# Antibody Fv mutations against a DUF3343 protein

The target was a DUF3343 domain-containing protein from an Oscillospiraceae bacterium.

Target sequence: MQRYCFTFRSITSAMQAQTLLKQAGIPAALMRTPSELRTHGCGYCLSVGEKSYFASESILMQGEKRYQKSYQRTEHGSWQEVEA

Starting Fv: VH: DVQLQESGPSLVKPSQTLSLTCSVTGDSVKRRPWSWIRKFPGNRLEYMGYVSYSNYRSYNPSLKSRISITRDTSKNQYYLDLNSVTTEDTATYYCANLNRFYWGQGTLVTVSA VL: DIVLTQSPATLSVTPGNSVSLSCRASQSVTFILHWYQQKSHESPRLLIKYATKLKSGIPSRFSGSGSGTDFTLSINSVETEDFGMYFCQQIKGDLLTFGGGTKLEIK

Here is the predicted structure of the unmutated complex.
Amino acid sequence: MQRYCFTFRSITSAMQAQTLLKQAGIPAALMRTPSELRTHGCGYCLSVGEKSYFASESILMQGEKRYQKSYQRTEHGSWQEVEA
Amino acid sequence: DVQLQESGPSLVKPSQTLSLTCSVTGDSVKRRPWSWIRKFPGNRLEYMGYVSYSNYRSYNPSLKSRISITRDTSKNQYYLDLNSVTTEDTATYYCANLNRFYWGQGTLVTVSA
Amino acid sequence: DIVLTQSPATLSVTPGNSVSLSCRASQSVTFILHWYQQKSHESPRLLIKYATKLKSGIPSRFSGSGSGTDFTLSINSVETEDFGMYFCQQIKGDLLTFGGGTKLEIK
């Protein structure tokens, strides 16, 4: 399974986003942002699987963008930003 | 601004493979999910599939045995291959990004002997 | 797979009157329900995104409502340029589908 994550500045915003994804039937794991990605004060992220990423991005961009950045885990185990 | 342009043959014979190219400018093929959609003569739309960031592909189950969507990030293009076509595959084919609502202008492909 | 059933298949209306177009999903679709208009020889045009949000530049006579399995596109005071096909589209997981469409035509 490939992993994606959406980063957030606060646990409250991450939990609100998790609730929206749960309402859409998308399991999203709340976790600490990987250390290599914490350069912008985003301590929490929501991790989703490959099959859920397309829908998750759509939900979290509804109205206003609810996350700071999103990343995909590469085959080498590092993270690469999905959006520029 | 982002532009999508379909290209390929306008006529394909039954049993052959329909192959189309989408050229993308103003965005990166490797960083977005990119889709193919077709419109039949009766004005019905059919979602065909997408190729995504990690080269993940999701296909309409009705096409899964015949469809392949691939990409070439060095050319900033992605492709549709539909095998074993019949006259029922006659349609206007669109490339699109459905999260950001970019659409190509469409290309009519006719399948006939 | 989620099936989107649009009704009616054809809707005849006199300009100036209001109409409602239905899109029903076979399973719950939360907010990822979009509405498109398609006129002859054109690409689909996004009208409403996320069930209720009017796309910038689309006339305010268009509106969307609904959630779960039942969604409605409303057009107040239909104008002659509104005739054409209307489609709903959903995303759930990695499956995207379009409804069968409603043809809006002059009565």

The site centred on the helix spanning E50 to M61, flanked by a second helix around A24 and the C-terminal strand and tail. Binder residues carry H: (heavy) or L: (light), target residues have no prefix, and numbering is sequential along each chain. All structures and outcomes were computed, so they are informed guesses rather than measurements. Each mutant was built on the baseline, the best design up to that point.

Mutant 1. L:I32→L / L:G93→E. L:I32 (CDR-L1) packed on A55, S58 and I59, while L:G93 (CDR-L3) grazed K51, F54 and A55. Predicted binding was better, and this became the baseline. The pose shifted, with leucine bridging A24 and I59 and glutamate only brushing K51. Linking the two helices may have helped.

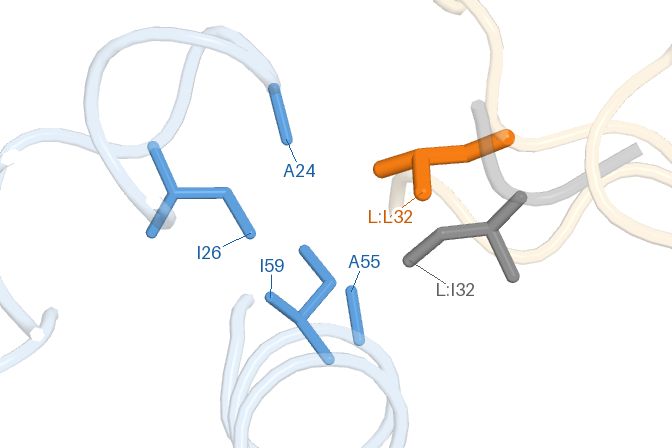
L:I32→L near A24, I26, A55 and I59, with the old binder laid onto the new pose (old side chain gray, new orange, target blue). Here and below, any dashes link polar atoms that lie close in one sampled model; the text goes by what most predictions agree on, which may be fewer bonds.

Mutant 2. H:N99→Y / L:I91→Y. H:N99 (CDR-H3) hydrogen-bonded to E57 and S58, and both it and L:I91 (CDR-L3) packed on F54. The pair was predicted to reduce affinity sharply. Both tyrosines reached A55, but the pose moved and those hydrogen bonds vanished, suggesting too little room for two rings.

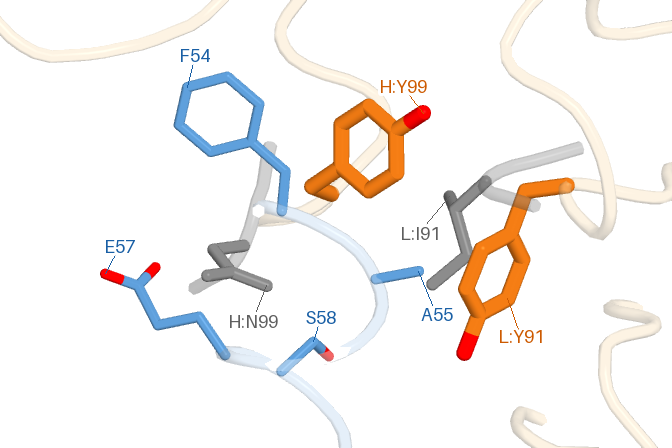
H:N99→Y / L:I91→Y near F54, A55, E57 and S58.

Mutant 3. H:N99→P / H:R100→K / L:I91→L / L:E93→Q. H:N99 and L:I91 flanked F54, while H:R100 grazed M61 and L:E93 grazed K51. Modelled binding was far inferior to the baseline. Proline kept F54 but cannot donate hydrogen bonds, and leucine lost F54, both plausible costs. The other two contacts stayed marginal.

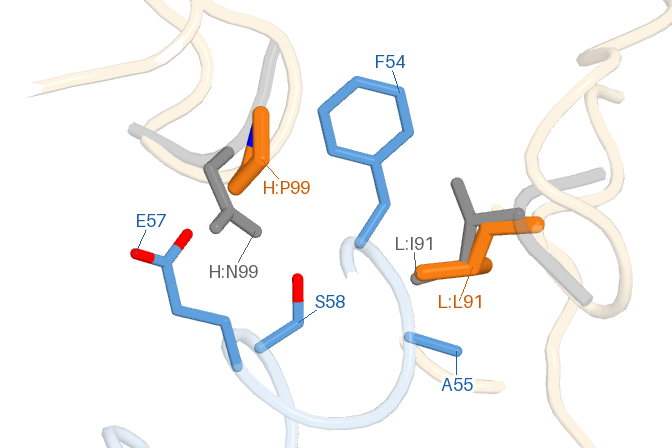
H:N99→P / L:I91→L near F54, A55, E57 and S58.

Mutant 4. H:S54→D / L:T30→A. H:S54 (CDR-H2) hydrogen-bonded to Q72 and packed on Q80, and L:T30 (CDR-L1) bonded to the A24 backbone. Against the baseline, the prediction was worse. Aspartate found no steady partner, perhaps disfavored near the acidic tail, and alanine touched A24 without the hydrogen bond.

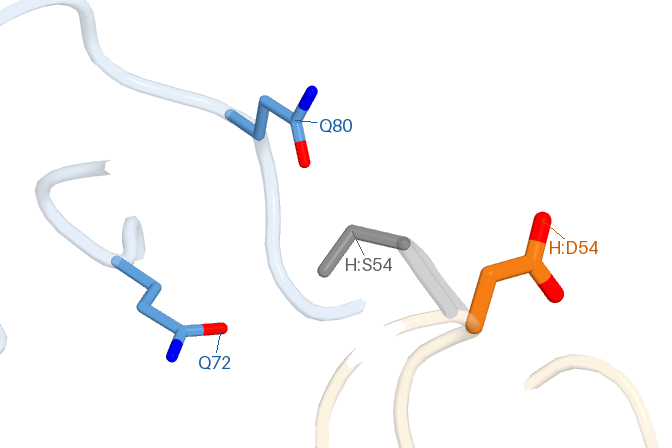
H:S54→D near Q72 and Q80.

Mutant 5. H:Y56→V / L:D94→L. H:Y56 (CDR-H2) packed on Q72, and L:D94 (CDR-L3) bonded to the backbone of K51, Y53 and F54. The change was predicted to be affinity-neutral, and the baseline stayed. Valine kept Q72, and leucine kept packing and backbone bonding with K51, so the aspartate's other bonds seemed dispensable.

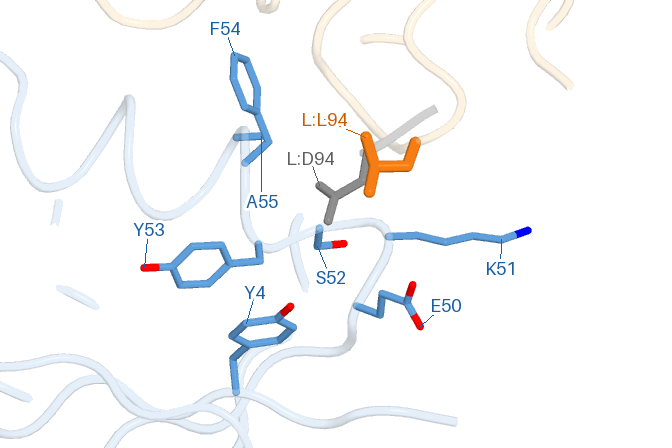
L:D94→L beside the stretch from E50 to A55.

Mutant 6. H:Y56→V / L:F31→Y. H:Y56 rested on Q72, and L:F31 (CDR-L1) on Q23 and A24. Predicted binding was superior, making this the baseline. Valine again held Q72, and tyrosine packed on A24 alone. Comparison with mutant 5 hinted at the tyrosine, though the contacts did not explain the gain.

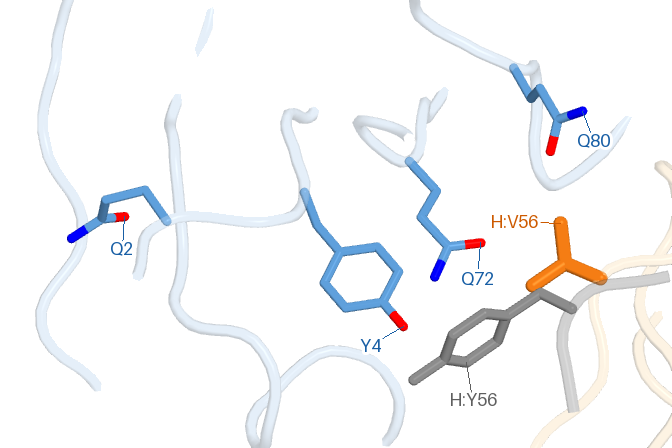
H:Y56→V near Y4, Q72 and Q80.

Mutant 7. H:Y53→G / H:S54→K. In CDR-H2, H:Y53 lay along E81 to A84, bonding backbone to backbone with V82, while H:S54 touched Q80 and E81. The prediction was better, and both mutations were kept. Glycine barely touched the target, but lysine took over the V82 bond and packed on A84, and H:Y50 gained Y53 and F54. Removing the ring possibly let the loop settle, with a positive charge suiting the acidic tail.

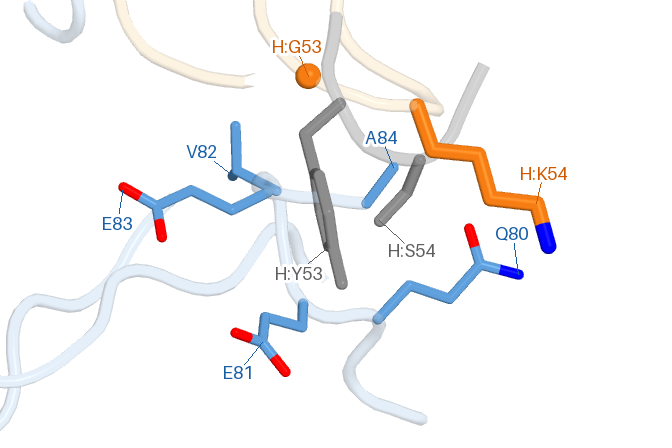
H:Y53→G / H:S54→K beside Q80 to A84.

Mutant 8. L:Y31→L / L:Y50→F. L:Y31 packed on A24, and L:Y50 (CDR-L2) on Q62. This variant was computed to reduce affinity. Phenylalanine kept Q62, but leucine made no steady contact and L:K92 lost its bond to G25. An aromatic ring may be needed to reach the second helix.

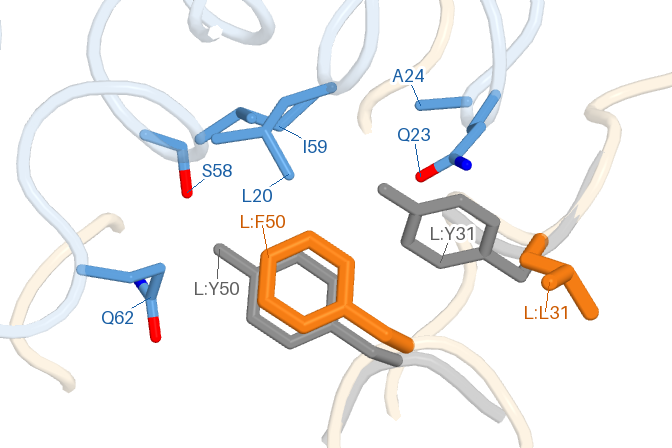
L:Y31→L / L:Y50→F near Q23, A24, S58 and Q62.

Mutant 9. L:I91→N / L:E93→Y / L:D94→N / L:L96→T. In CDR-L3, L:I91 and L:L96 packed on F54, while L:E93 and L:D94 packed on K51. Expected binding fell far below the baseline. L:N94 bonded to the E50 and K51 backbone, and tyrosine merely grazed K51. L:N91 and L:T96 both lost F54, probably being too small and polar to enclose its ring.

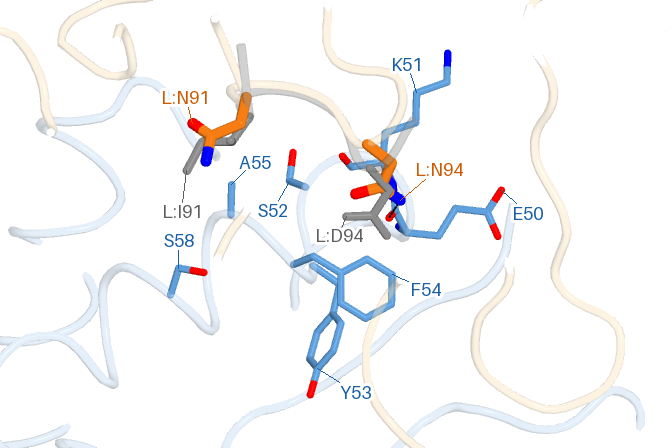
L:I91→N / L:D94→N near E50, K51, F54 and A55.

Mutant 10. H:Y50→G / H:N99→G. H:Y50 (CDR-H2) packed on Y53 and F54, while H:N99 packed on F54 and bonded to S58. The prediction was far worse. No reliable complex emerged, presumably because two side chains supporting the central helix had gone.

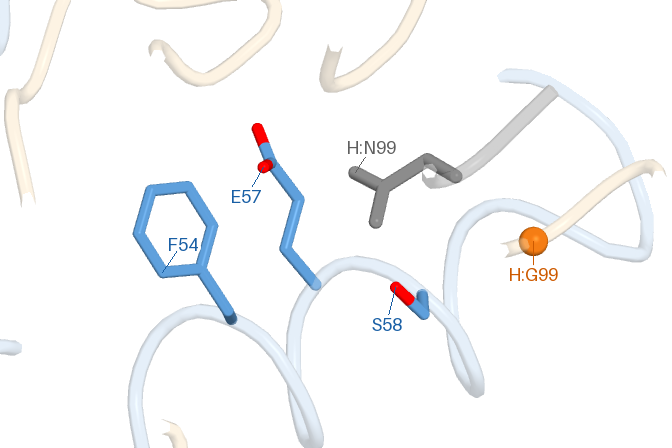
H:N99→G near F54, E57 and S58.

Mutant 11. H:R31→N / L:T30→Y. H:R31 (CDR-H1) packed on E83, and L:T30 bonded to the A24 backbone. Predicted affinity was about unchanged, and neither mutation was kept. Asparagine had no steady contact, while tyrosine traded the hydrogen bond for packing on A24 and G25, perhaps an even exchange.

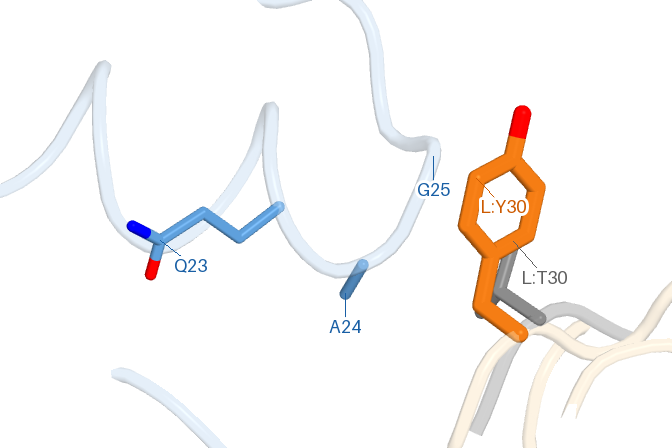
L:T30→Y near Q23, A24 and G25.

Mutant 12. H:R31→S / H:P33→I / H:S52→T / L:D94→L. H:R31 touched E83, H:P33 (CDR-H1) packed on F54, H:S52 (CDR-H2) bonded to Y53, and L:D94 to the K51 and F54 backbone. Modelled binding surpassed the baseline, and all four were kept. Isoleucine covered Y53, F54 and E57, threonine bonded to the V82 backbone, serine grazed E83, and leucine retained K51. H:K30 and H:R32 also engaged the tail, and H:R32 reached E57. The broader heavy-chain grip probably helped, though no mutation was isolated.

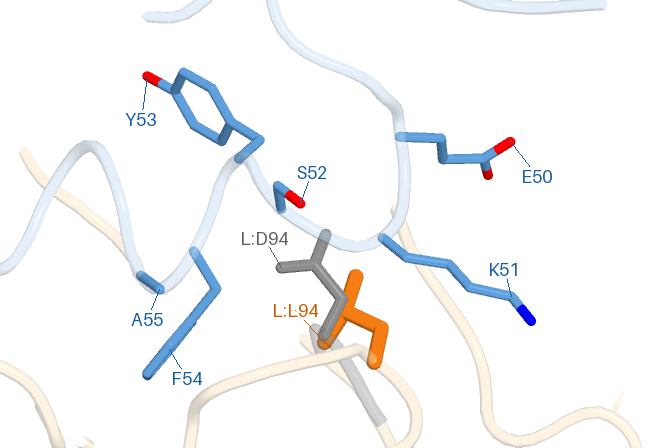
L:D94→L near K51, Y53 and F54.

Mutant 13. L:L32→F / L:Y50→L. L:L32 bridged A24 and I59, while L:Y50 bonded to S58 and packed on Q62. Binding was predicted to be worse. Phenylalanine added I26 and A55, but leucine lost the tyrosine's contacts, and H:R32 lost its salt bridge to E57. Those losses apparently outweighed the extra packing.

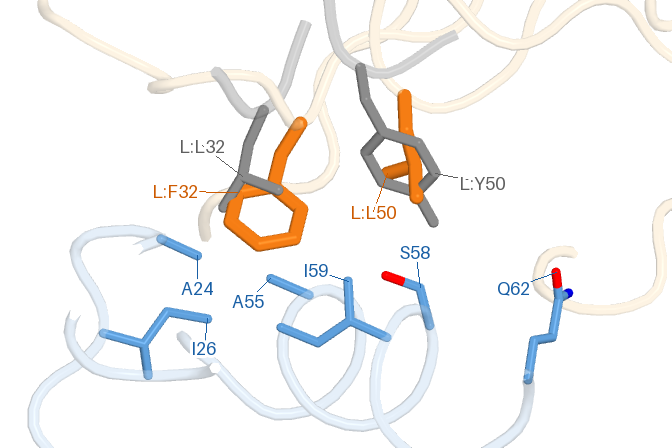
L:L32→F / L:Y50→L near A24, I26, S58, I59 and Q62.

Mutant 14. L:T30→E / L:L32→F. L:T30 bonded to the A24 backbone, and L:L32 packed on A24 and I59. The pair was predicted to cut affinity greatly. Glutamate packed on A24 and G25 without a hydrogen bond. Phenylalanine again added I26 and A55, while H:R32 lost E57 and H:N99 its bond to S58. The larger ring may have nudged the central helix away from the heavy chain.

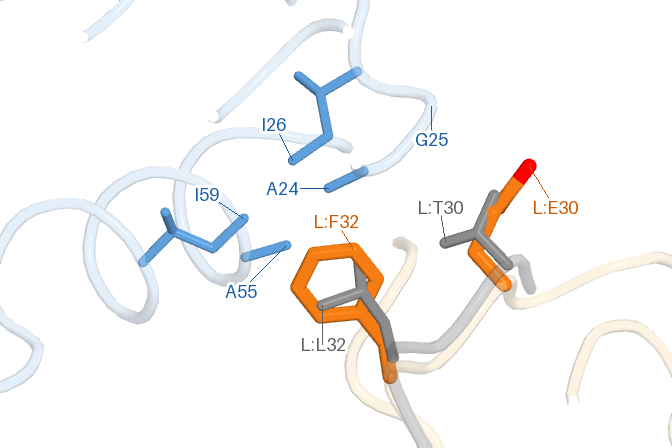
L:T30→E / L:L32→F near A24, G25, I26, A55 and I59.

Mutant 15. H:S35→M / H:K54→R / L:I91→K / L:K92→L. H:S35 (CDR-H1) grazed F54, H:K54 ran along Q80 to A84, L:I91 packed on F54 and A55, and L:K92 bonded to the G25 backbone. Computed binding was inferior to the baseline. The pose shifted, with methionine and L:K91 packing on F54 and the latter bonding to S58. Arginine kept only Q80 and leucine lost G25, so weaker edges were a likely cost.

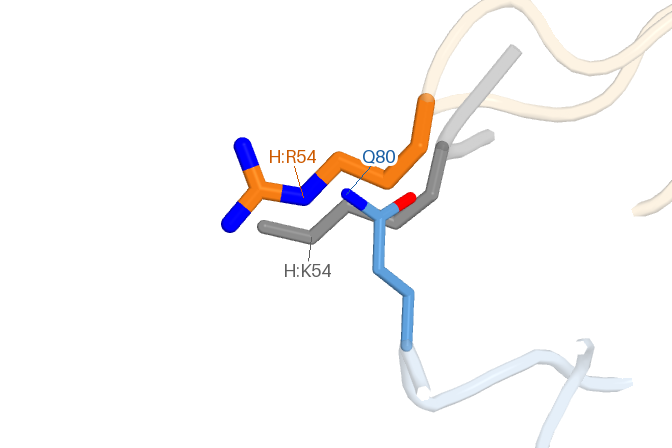
H:K54→R near Q80, with the old binder laid onto the new pose.

Mutant 16. H:N55→T / L:L96→F. H:N55 (CDR-H2) had no steady contact, and L:L96 packed on F54. The prediction was far worse than the baseline. Threonine gained a bond to Q80 and phenylalanine kept F54, but CDR-H1 lost contacts with E57 and A84. Crowding beside F54 was one possible cause.

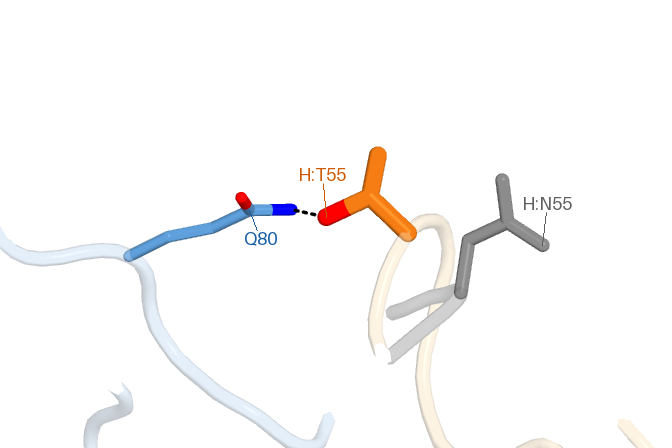
H:N55→T near Q80.

The best design was mutant 12, which carried the mutations of mutants 1, 6 and 7. It had a confidently modelled interface and was predicted to bind far better than the starting Fv.

Final Fv: VH: DVQLQESGPSLVKPSQTLSLTCSVTGDSVKSRIWSWIRKFPGNRLEYMGYVTGKNVRSYNPSLKSRISITRDTSKNQYYLDLNSVTTEDTATYYCANLNRFYWGQGTLVTVSA VL: DIVLTQSPATLSVTPGNSVSLSCRASQSVTYLLHWYQQKSHESPRLLIKYATKLKSGIPSRFSGSGSGTDFTLSINSVETEDFGMYFCQQIKELLLTFGGGTKLEIK

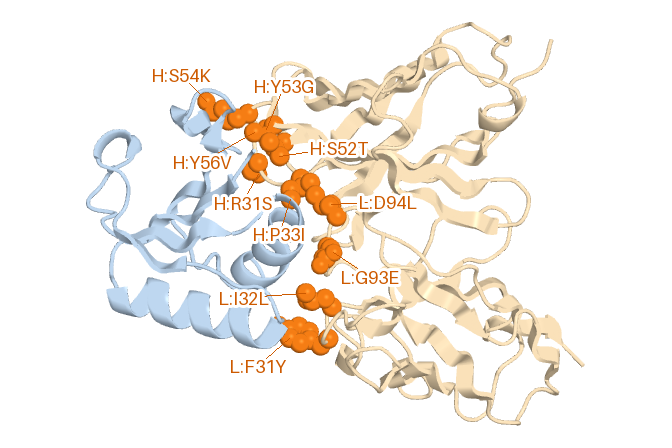
The final complex, with the target pale blue, the binder pale orange and side chains that differ from the start as orange spheres.

The predictions favored enclosing F54 with hydrophobic side chains at H:I33, H:Y50, L:I91 and L:L96, with polar partners for E57 and S58 at H:R32, H:N99 and L:Y50. They also favored backbone bonds to the tail from H:K30, H:T52 and H:K54, with glycine at H:53. On the opposite edge, L:Y31 and a medium-sized L:L32 covered A24, and L:K92 held G25. Since mutations came in groups, the cautions are tentative: avoid replacing H:N99, L:I91 or L:L96, putting a ring at L:32, or placing an acid at H:54 or L:30.